Our target is a bacterial acyl carrier protein, one of the small proteins that carry growing acyl chains between enzymes. The site is a largely helical, hydrophobic patch with acidic residues around its rim.

The target sequence: MEQKIINILSEIKEDETLKNSLSSDSKIIDKVGLDSLQMINFILMVEEAFNIEIDYEEFDFDYLESINSFCNFLKAI

Our starting binder, an antibody Fv: VH: EVQLVESGGGLVQPGGSLRLSCAASGFTFSFSAITWVRQAPGKGLEWIGYIDINAGSTYYASWAKSRSTISRDTSKNTVYLQMGSLRAEDMAVYYCARLDFWKTIGMDAWGQGTTVTVSS VL: AIRMTQSPSSFSASTGDRVTITCQASESIRNFLSWYQQKPGKAPKLLIYYASSLQSGVPSRFSGSGSGTDFTLTISSLQPEDFATYYCAQLYVRRTQEFVFGGGTKVEIK

A model of the two together, with the target as the first chain:
Amino acid sequence: MEQKIINILSEIKEDETLKNSLSSDSKIIDKVGLDSLQMINFILMVEEAFNIEIDYEEFDFDYLESINSFCNFLKAI
Amino acid sequence: EVQLVESGGGLVQPGGSLRLSCAASGFTFSFSAITWVRQAPGKGLEWIGYIDINAGSTYYASWAKSRSTISRDTSKNTVYLQMGSLRAEDMAVYYCARLDFWKTIGMDAWGQGTTVTVSS
Amino acid sequence: AIRMTQSPSSFSASTGDRVTITCQASESIRNFLSWYQQKPGKAPKLLIYYASSLQSGVPSRFSGSGSGTDFTLTISSLQPEDFATYYCAQLYVRRTQEFVFGGGTKVEIK
Repeated sequence: MEQKIINILSEIKEDETLKNSLSSDSKIIDKVGLDSLQMINFILMVEEAFNIEIDYEEFDFDYLESINSFCNFLKAI
Repeated sequence: EVQLVESGGGLVQPGGSLRLSCAASGFTFSFSAITWVRQAPGKGLEWIGYIDINAGSTYYASWAKSRSTISRDTSKNTVYLQMGSLRAEDMAVYYCARLDFWKTIGMDAWGQGTTVTVSS
Repeated sequence: AIRMTQSPSSFSASTGDRVTITCQASESIRNFLSWYQQKPGKAPKLLIYYASSLQSGVPSRFSGSGSGTDFTLTISSLQPEDFATYYCAQLYVRRTQEFVFGGGTKVEIK
């Protein structure tokens, strides 16, 4: 799960070095940095990769604090 | 309540420039942008570009990129549009609008517009 | 860039008519389409987002449908305040940052 998330972030940022520099504890907001367009693209790519539907009404941006915290959110869906 | 007010319109000469302001208030969450859209007399809506409220990143329509700059004064809730090399086809009402990236992925709040007239 | 083809460009209708406006994207935009209403001398107003979701405060006679490339705005029973110009628009979020409007549809009183 985590590696797929890292690969998606690398694709959105157009930065292959993220595949080697990101880990479970990495802060998505602080370390990667996504603007609003990149953020919605990230959520949509995650939905496709895991065949899930994220409820935008109930989504909390605190879930994006780290790759680990986001993976825990996805597992609870 | 989101409120947007444009200003800085008026008469400009061909080859001149414009600098428009969008005063914004009432934003309650991130993942929004301030967008500039224009409408020439009797014509449709034309997107110019936007600035992300928090990240400050800018995105432009291909036709606008070479002569337009969208910027923000971080000490004020104000966004600017600067456009140079003005032509008659730039005569329009210029709107600013909030682009919401989360729920609507659309322009859910608009200003009243400011008019730019281009004449020789 | 994605082109938006909106039709018809104009038409005349009577109060009470069912009105259908169409919008076609040059490639799939999933459900990332919004509809706007604009009255003369006024700013546009968001009606429908995400192809079919009704914006707060918009009457239920407005509905949107479609996905992918073909989209429809329907007004089930046209009211006097609905004579306006309607625009579709999209932000294709996967690869482009461009927001693109359709050409507009003017609904006139018959």

Every structure and binding effect we discuss is computed, and none is measured. Numbering runs sequentially along each chain. H: and L: mark the antibody's heavy and light chains, and unprefixed residues belong to the target.

At the outset, the heavy-chain loops gather around Asp35 and Ser36 and reach across to Phe61, while the light chain meets Leu37, Ile40, Leu44 and Glu48. Each design is compared with the parent sequence, meaning the best so far.

We begin with H:D52S + L:R30K, which ranks lower than the parent sequence. H:Asp52, in CDR-H2, sits near the like-charged Asp35 but also hydrogen bonds to Ser36 and its backbone. L:Arg30, in CDR-L1, only grazes Leu44 and Glu47. The variant has no reliable pose, so we can only suspect that those hydrogen bonds outweigh the repulsion.

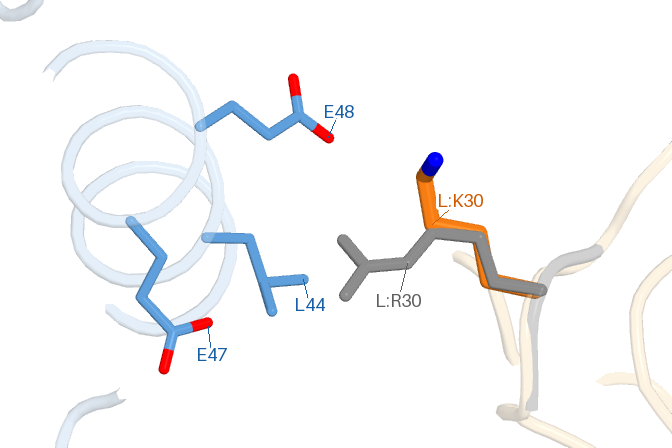
L:R30K overlaid on the parent's pose near Leu44, Glu47 and Glu48, with the old side chain gray, the new one orange and target residues blue. Dashes in these pictures mark polar contacts in a single prediction; the description keeps to bonds found in a majority of the models.

H:D52S + H:W102Y ranks far worse. H:Trp102, in CDR-H3, lies against Ile40, Ile43, Phe59 and Phe61, a greasy surface that may not welcome tyrosine's hydroxyl. Again the model cannot place the binder confidently, and either mutation could be responsible.

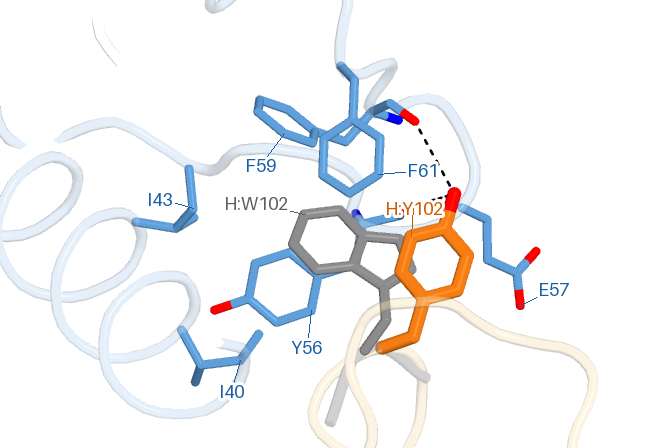
H:W102Y with Ile40, Ile43, Phe59 and Phe61.

H:W102F + L:Q97F is superior by the score and becomes the parent sequence. H:Phe102 keeps tryptophan's partners and adds Met39 and Tyr56, as though the smaller ring settles more snugly. In CDR-L3, L:Phe97 meets Leu37 as glutamine did, but with a nonpolar face. The framework residue L:Tyr49 gains a hydrogen bond to Glu57, while L:Arg94 loses its salt bridge to Glu48. The two mutations share the credit.

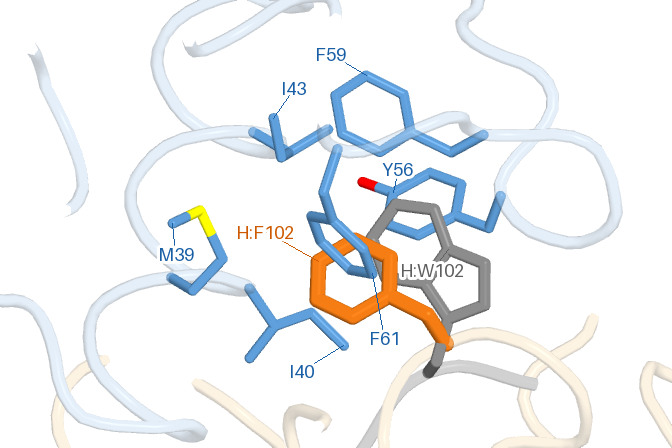
H:W102F among Met39, Ile40, Ile43, Tyr56, Phe59 and Phe61.

With H:Y50R + H:F101H, predicted affinity is lower. Where H:Tyr50 only brushed Leu37, arginine rests on it and hydrogen bonds to Ser36. H:His101 keeps phenylalanine's contact with Ser36 and adds Ile40. These gains don't explain the result, though burying polar groups beside hydrophobic residues may be costly.

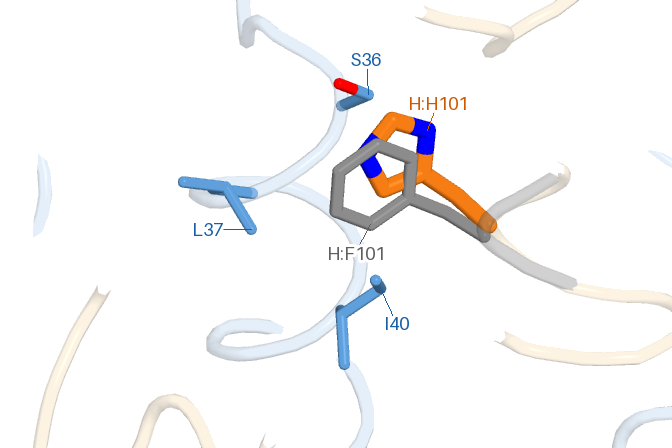
H:F101H beside Ser36, Leu37 and Ile40.

L:F32V + L:Y49D ranks much lower and yields no trustworthy pose. In the parent, L:Phe32 covers Leu44 and Tyr56, and L:Tyr49 leans on Glu57 and hydrogen bonds to it. Valine has less reach, and aspartate would plausibly repel that glutamate.

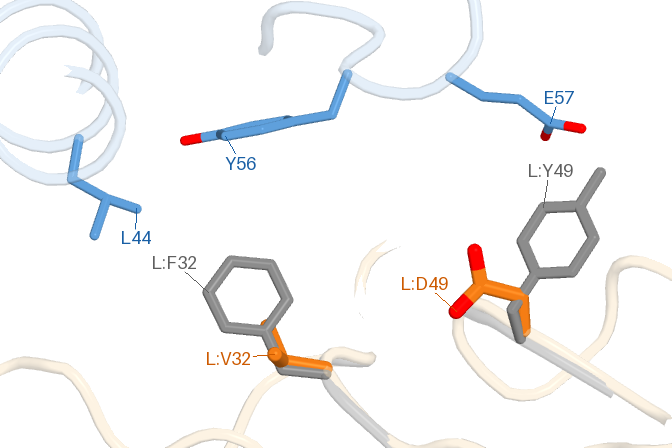
L:F32V + L:Y49D overlaid on the parent's pose, with Leu44, Tyr56 and Glu57.

H:F31L + H:F102I is inferior by the score. In CDR-H1, H:Leu31 keeps Ser36 and Phe61 but gives up the ring's contacts with Asp35 and Met39. H:Ile102 merely skims Tyr56 and Phe61, leaving most of the hydrophobic patch behind. Both replacements are nonpolar, so size and shape seem to matter too.

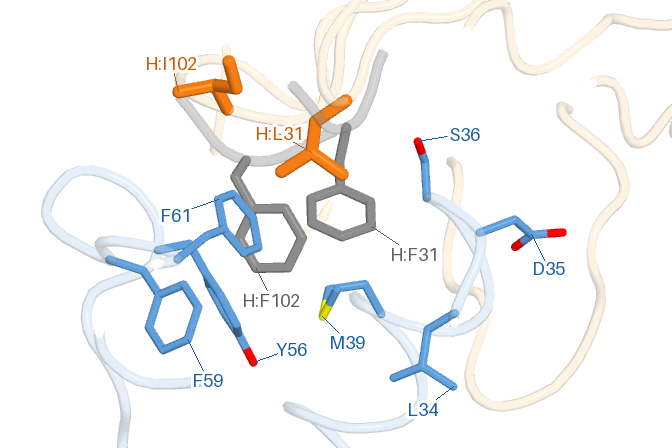
H:F31L + H:F102I with Asp35, Ser36, Met39, Tyr56 and Phe61.

For H:F31I + H:F101Y, predicted affinity is far lower. H:Ile31 makes no lasting contact, while H:Tyr101 still meets Ser36. The whole pose shifts, and H:Phe102 comes away from Ile40, Ile43 and Tyr56. Perhaps the ring at H:31 helps seat the neighboring loop as well.

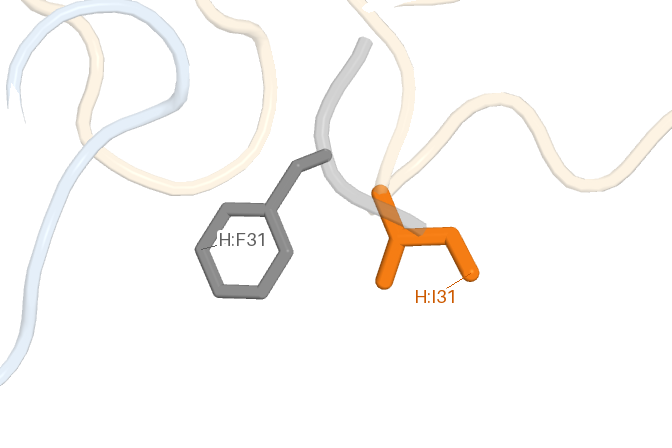
H:F31I with the parent overlaid on the new pose, and no target residue close enough to draw.

H:S32P + H:F102Y ranks worse. H:Ser32 makes a backbone hydrogen bond to Ser36 that is lost with proline, which has no amide hydrogen to donate. Next door, H:Phe31 slips off Asp35 and Ser36. H:Tyr102 retains only Phe61, consistent with a hydroxyl fitting poorly there.

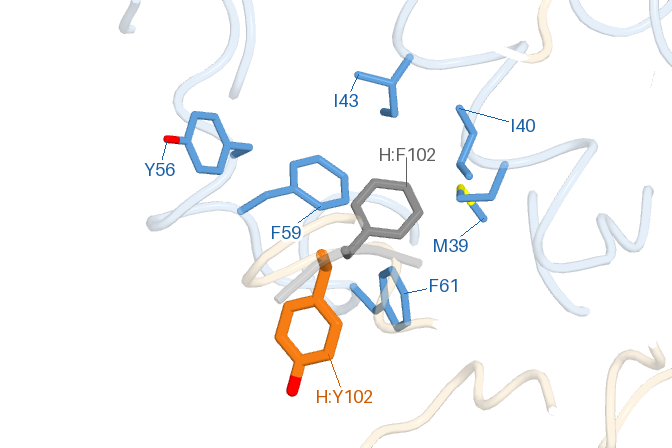
H:F102Y with Met39, Ile40, Ile43, Tyr56, Phe59 and Phe61.

H:F31W + H:I105N ranks far higher, and we carry both mutations forward. H:Trp31 keeps Asp35, Ser36, Met39 and Phe61, and its larger ring extends to Ile29. In CDR-H3, H:Asn105 hardly reaches Ile40, where isoleucine made firm contact. Elsewhere, H:Phe101 picks up Leu37, L:Tyr92 gains Leu44 and L:Val93 gains Asn41, though L:Ser53 loses a hydrogen bond to Glu57. Tryptophan's wider coverage is an appealing explanation, but neither mutation is tested alone.

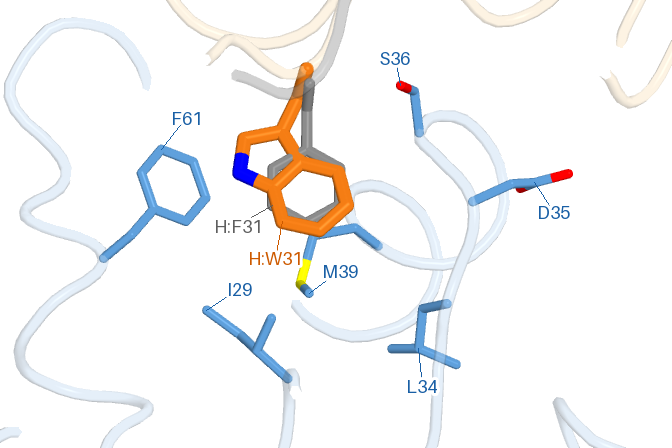
H:F31W with Ile29, Asp35, Ser36, Met39 and Phe61.

H:F102W + L:R94Q is greatly inferior by the score. Tryptophan touches the same residues as phenylalanine. In this parent, however, L:Arg94 lies along Leu44 and Met45 and again forms a salt bridge with Glu48, whereas the shorter, neutral glutamine holds on to nothing. The contacts point toward the lost arginine as the likelier cause.

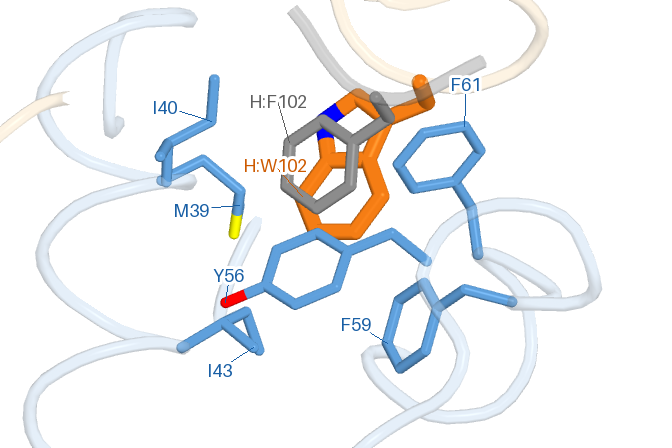
H:F102W among Met39, Ile40, Ile43, Tyr56, Phe59 and Phe61.

L:Y50T + L:R94K ranks far worse. Lysine preserves the salt bridge and the Leu44 contact but misses Met45. In CDR-L2, threonine abandons the contacts L:Tyr50 makes with Tyr56 and Glu57, and the adjacent L:Tyr49 loses its hydrogen bond. Keeping the charge is apparently not enough when this much packing goes.

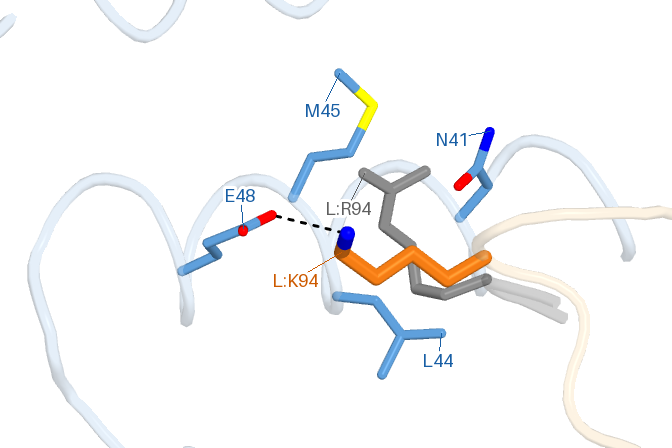
L:R94K beside Asn41, Leu44, Met45 and Glu48.

Predicted affinity is much lower with H:F101L + H:N105Y. H:Leu101 matches phenylalanine's contacts with Ser36, Leu37 and Ile40, and H:Tyr105 gains a hold on Ile40 and Tyr56. But H:Trp31 loses Ile29 and Asp35, and H:Ser32 loses its hydrogen bond. Extra bulk in CDR-H3 may be levering CDR-H1 away.

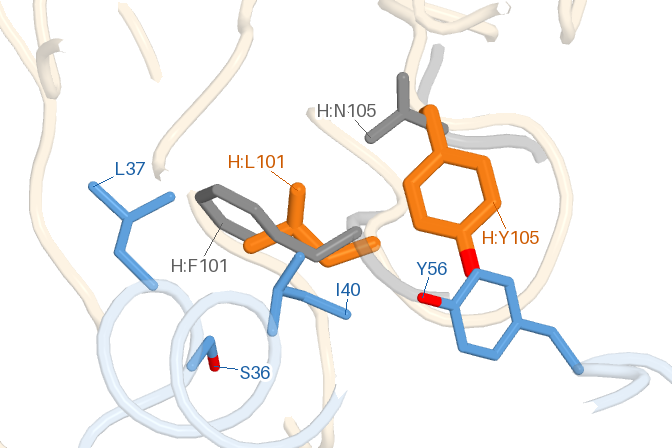
H:F101L + H:N105Y with Ser36, Leu37, Ile40 and Tyr56.

H:S57H + L:R94Y ranks lower. In CDR-H2, histidine keeps serine's hydrogen bond to Asp35 and adds packing. L:Tyr94 still covers Leu44 and Met45, but offers Glu48 a neutral hydrogen bond in place of the salt bridge. That trade may account for the drop, along with H:Phe102 losing Phe59.

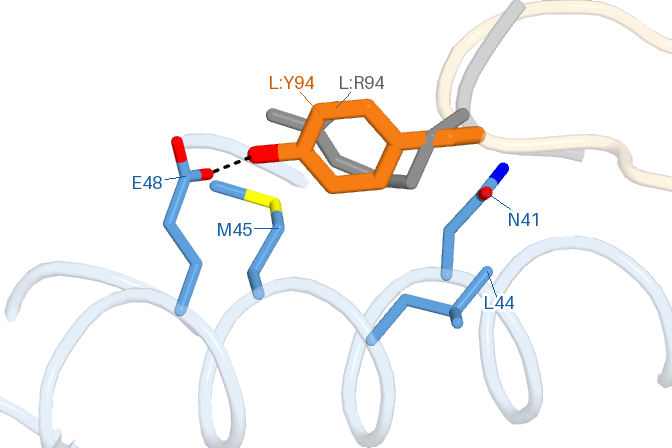
L:R94Y beside Asn41, Leu44, Met45 and Glu48.

H:W31S + H:N105L is markedly inferior by the score. Of tryptophan's partners, little H:Ser31 retains only Phe61, and the hydrogen bond from H:Ser32 disappears. H:Leu105 finds no stable contact to compensate. Once more, shrinking H:31 accompanies a poorer result.

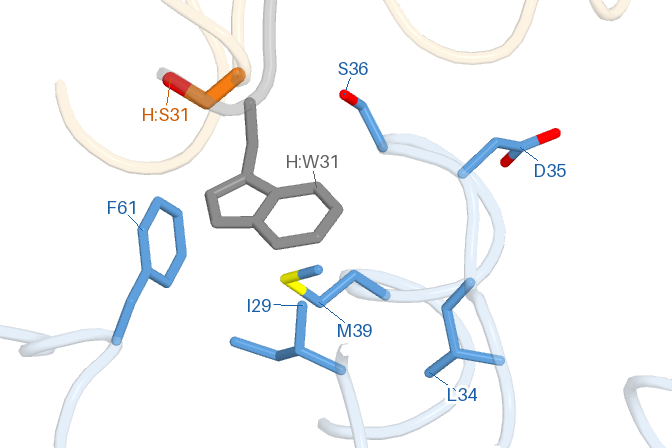
H:W31S with Ile29, Asp35, Ser36, Met39 and Phe61.

H:Y59F + H:F102H ranks much worse. Without its hydroxyl, H:Phe59 cannot hydrogen bond to Asp35, and it leaves Leu37 too. H:His102 loses hold of the entire hydrophobic patch. It appears that the first position benefits from a polar tip, while the second prefers a nonpolar ring.

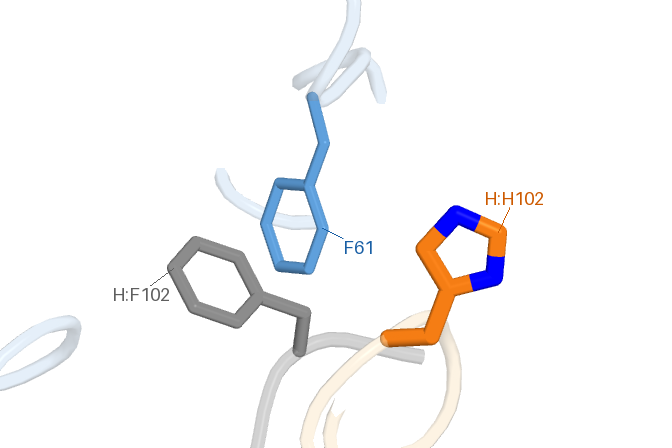
H:F102H near Phe61, with the parent overlaid on the new pose.

The best design overall therefore carries H:F31W + H:W102F + H:I105N + L:Q97F. It ranks far higher than the start, with moderate confidence in its predicted interface.

Its sequence: VH: EVQLVESGGGLVQPGGSLRLSCAASGFTFSWSAITWVRQAPGKGLEWIGYIDINAGSTYYASWAKSRSTISRDTSKNTVYLQMGSLRAEDMAVYYCARLDFFKTNGMDAWGQGTTVTVSS VL: AIRMTQSPSSFSASTGDRVTITCQASESIRNFLSWYQQKPGKAPKLLIYYASSLQSGVPSRFSGSGSGTDFTLTISSLQPEDFATYYCAQLYVRRTFEFVFGGGTKVEIK

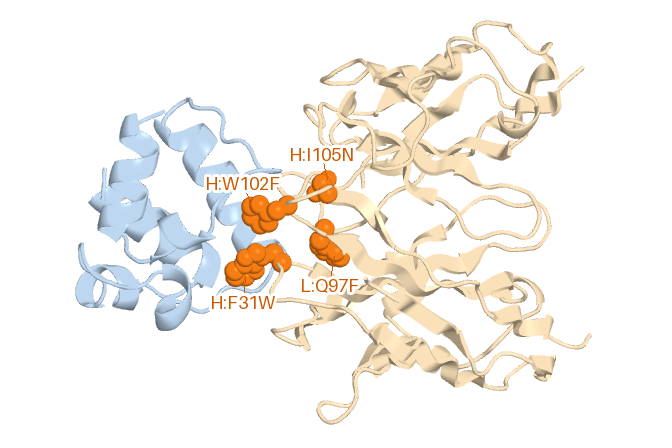
The final complex, with the target pale blue, the binder pale orange and the side chains that differ from the start as orange spheres.

So what does this target want? Bearing in mind that the mutations come in pairs, the predictions favor two aromatic anchors: tryptophan at H:31, spanning Ile29, Met39 and Phe61, and phenylalanine at H:102, against Ile40, Ile43 and their neighbors. Around Asp35 and Ser36, they favor keeping the hydrogen bonds from H:Ser32, H:Asp52, H:Ser57 and H:Tyr59. On the light chain, they favor aromatic rings at L:32, L:49 and L:50 for Leu44, Tyr56 and Glu57, and arginine at L:94, which both packs on the helix and pairs with Glu48. The best design also has phenylalanines at H:101 and L:97 and a modest asparagine at H:105, though their individual contributions are uncertain.

The predictions argue against smaller side chains at H:31, polar or aliphatic ones at H:102, proline at H:32, a bulky ring at H:105, and a negative charge facing Glu57.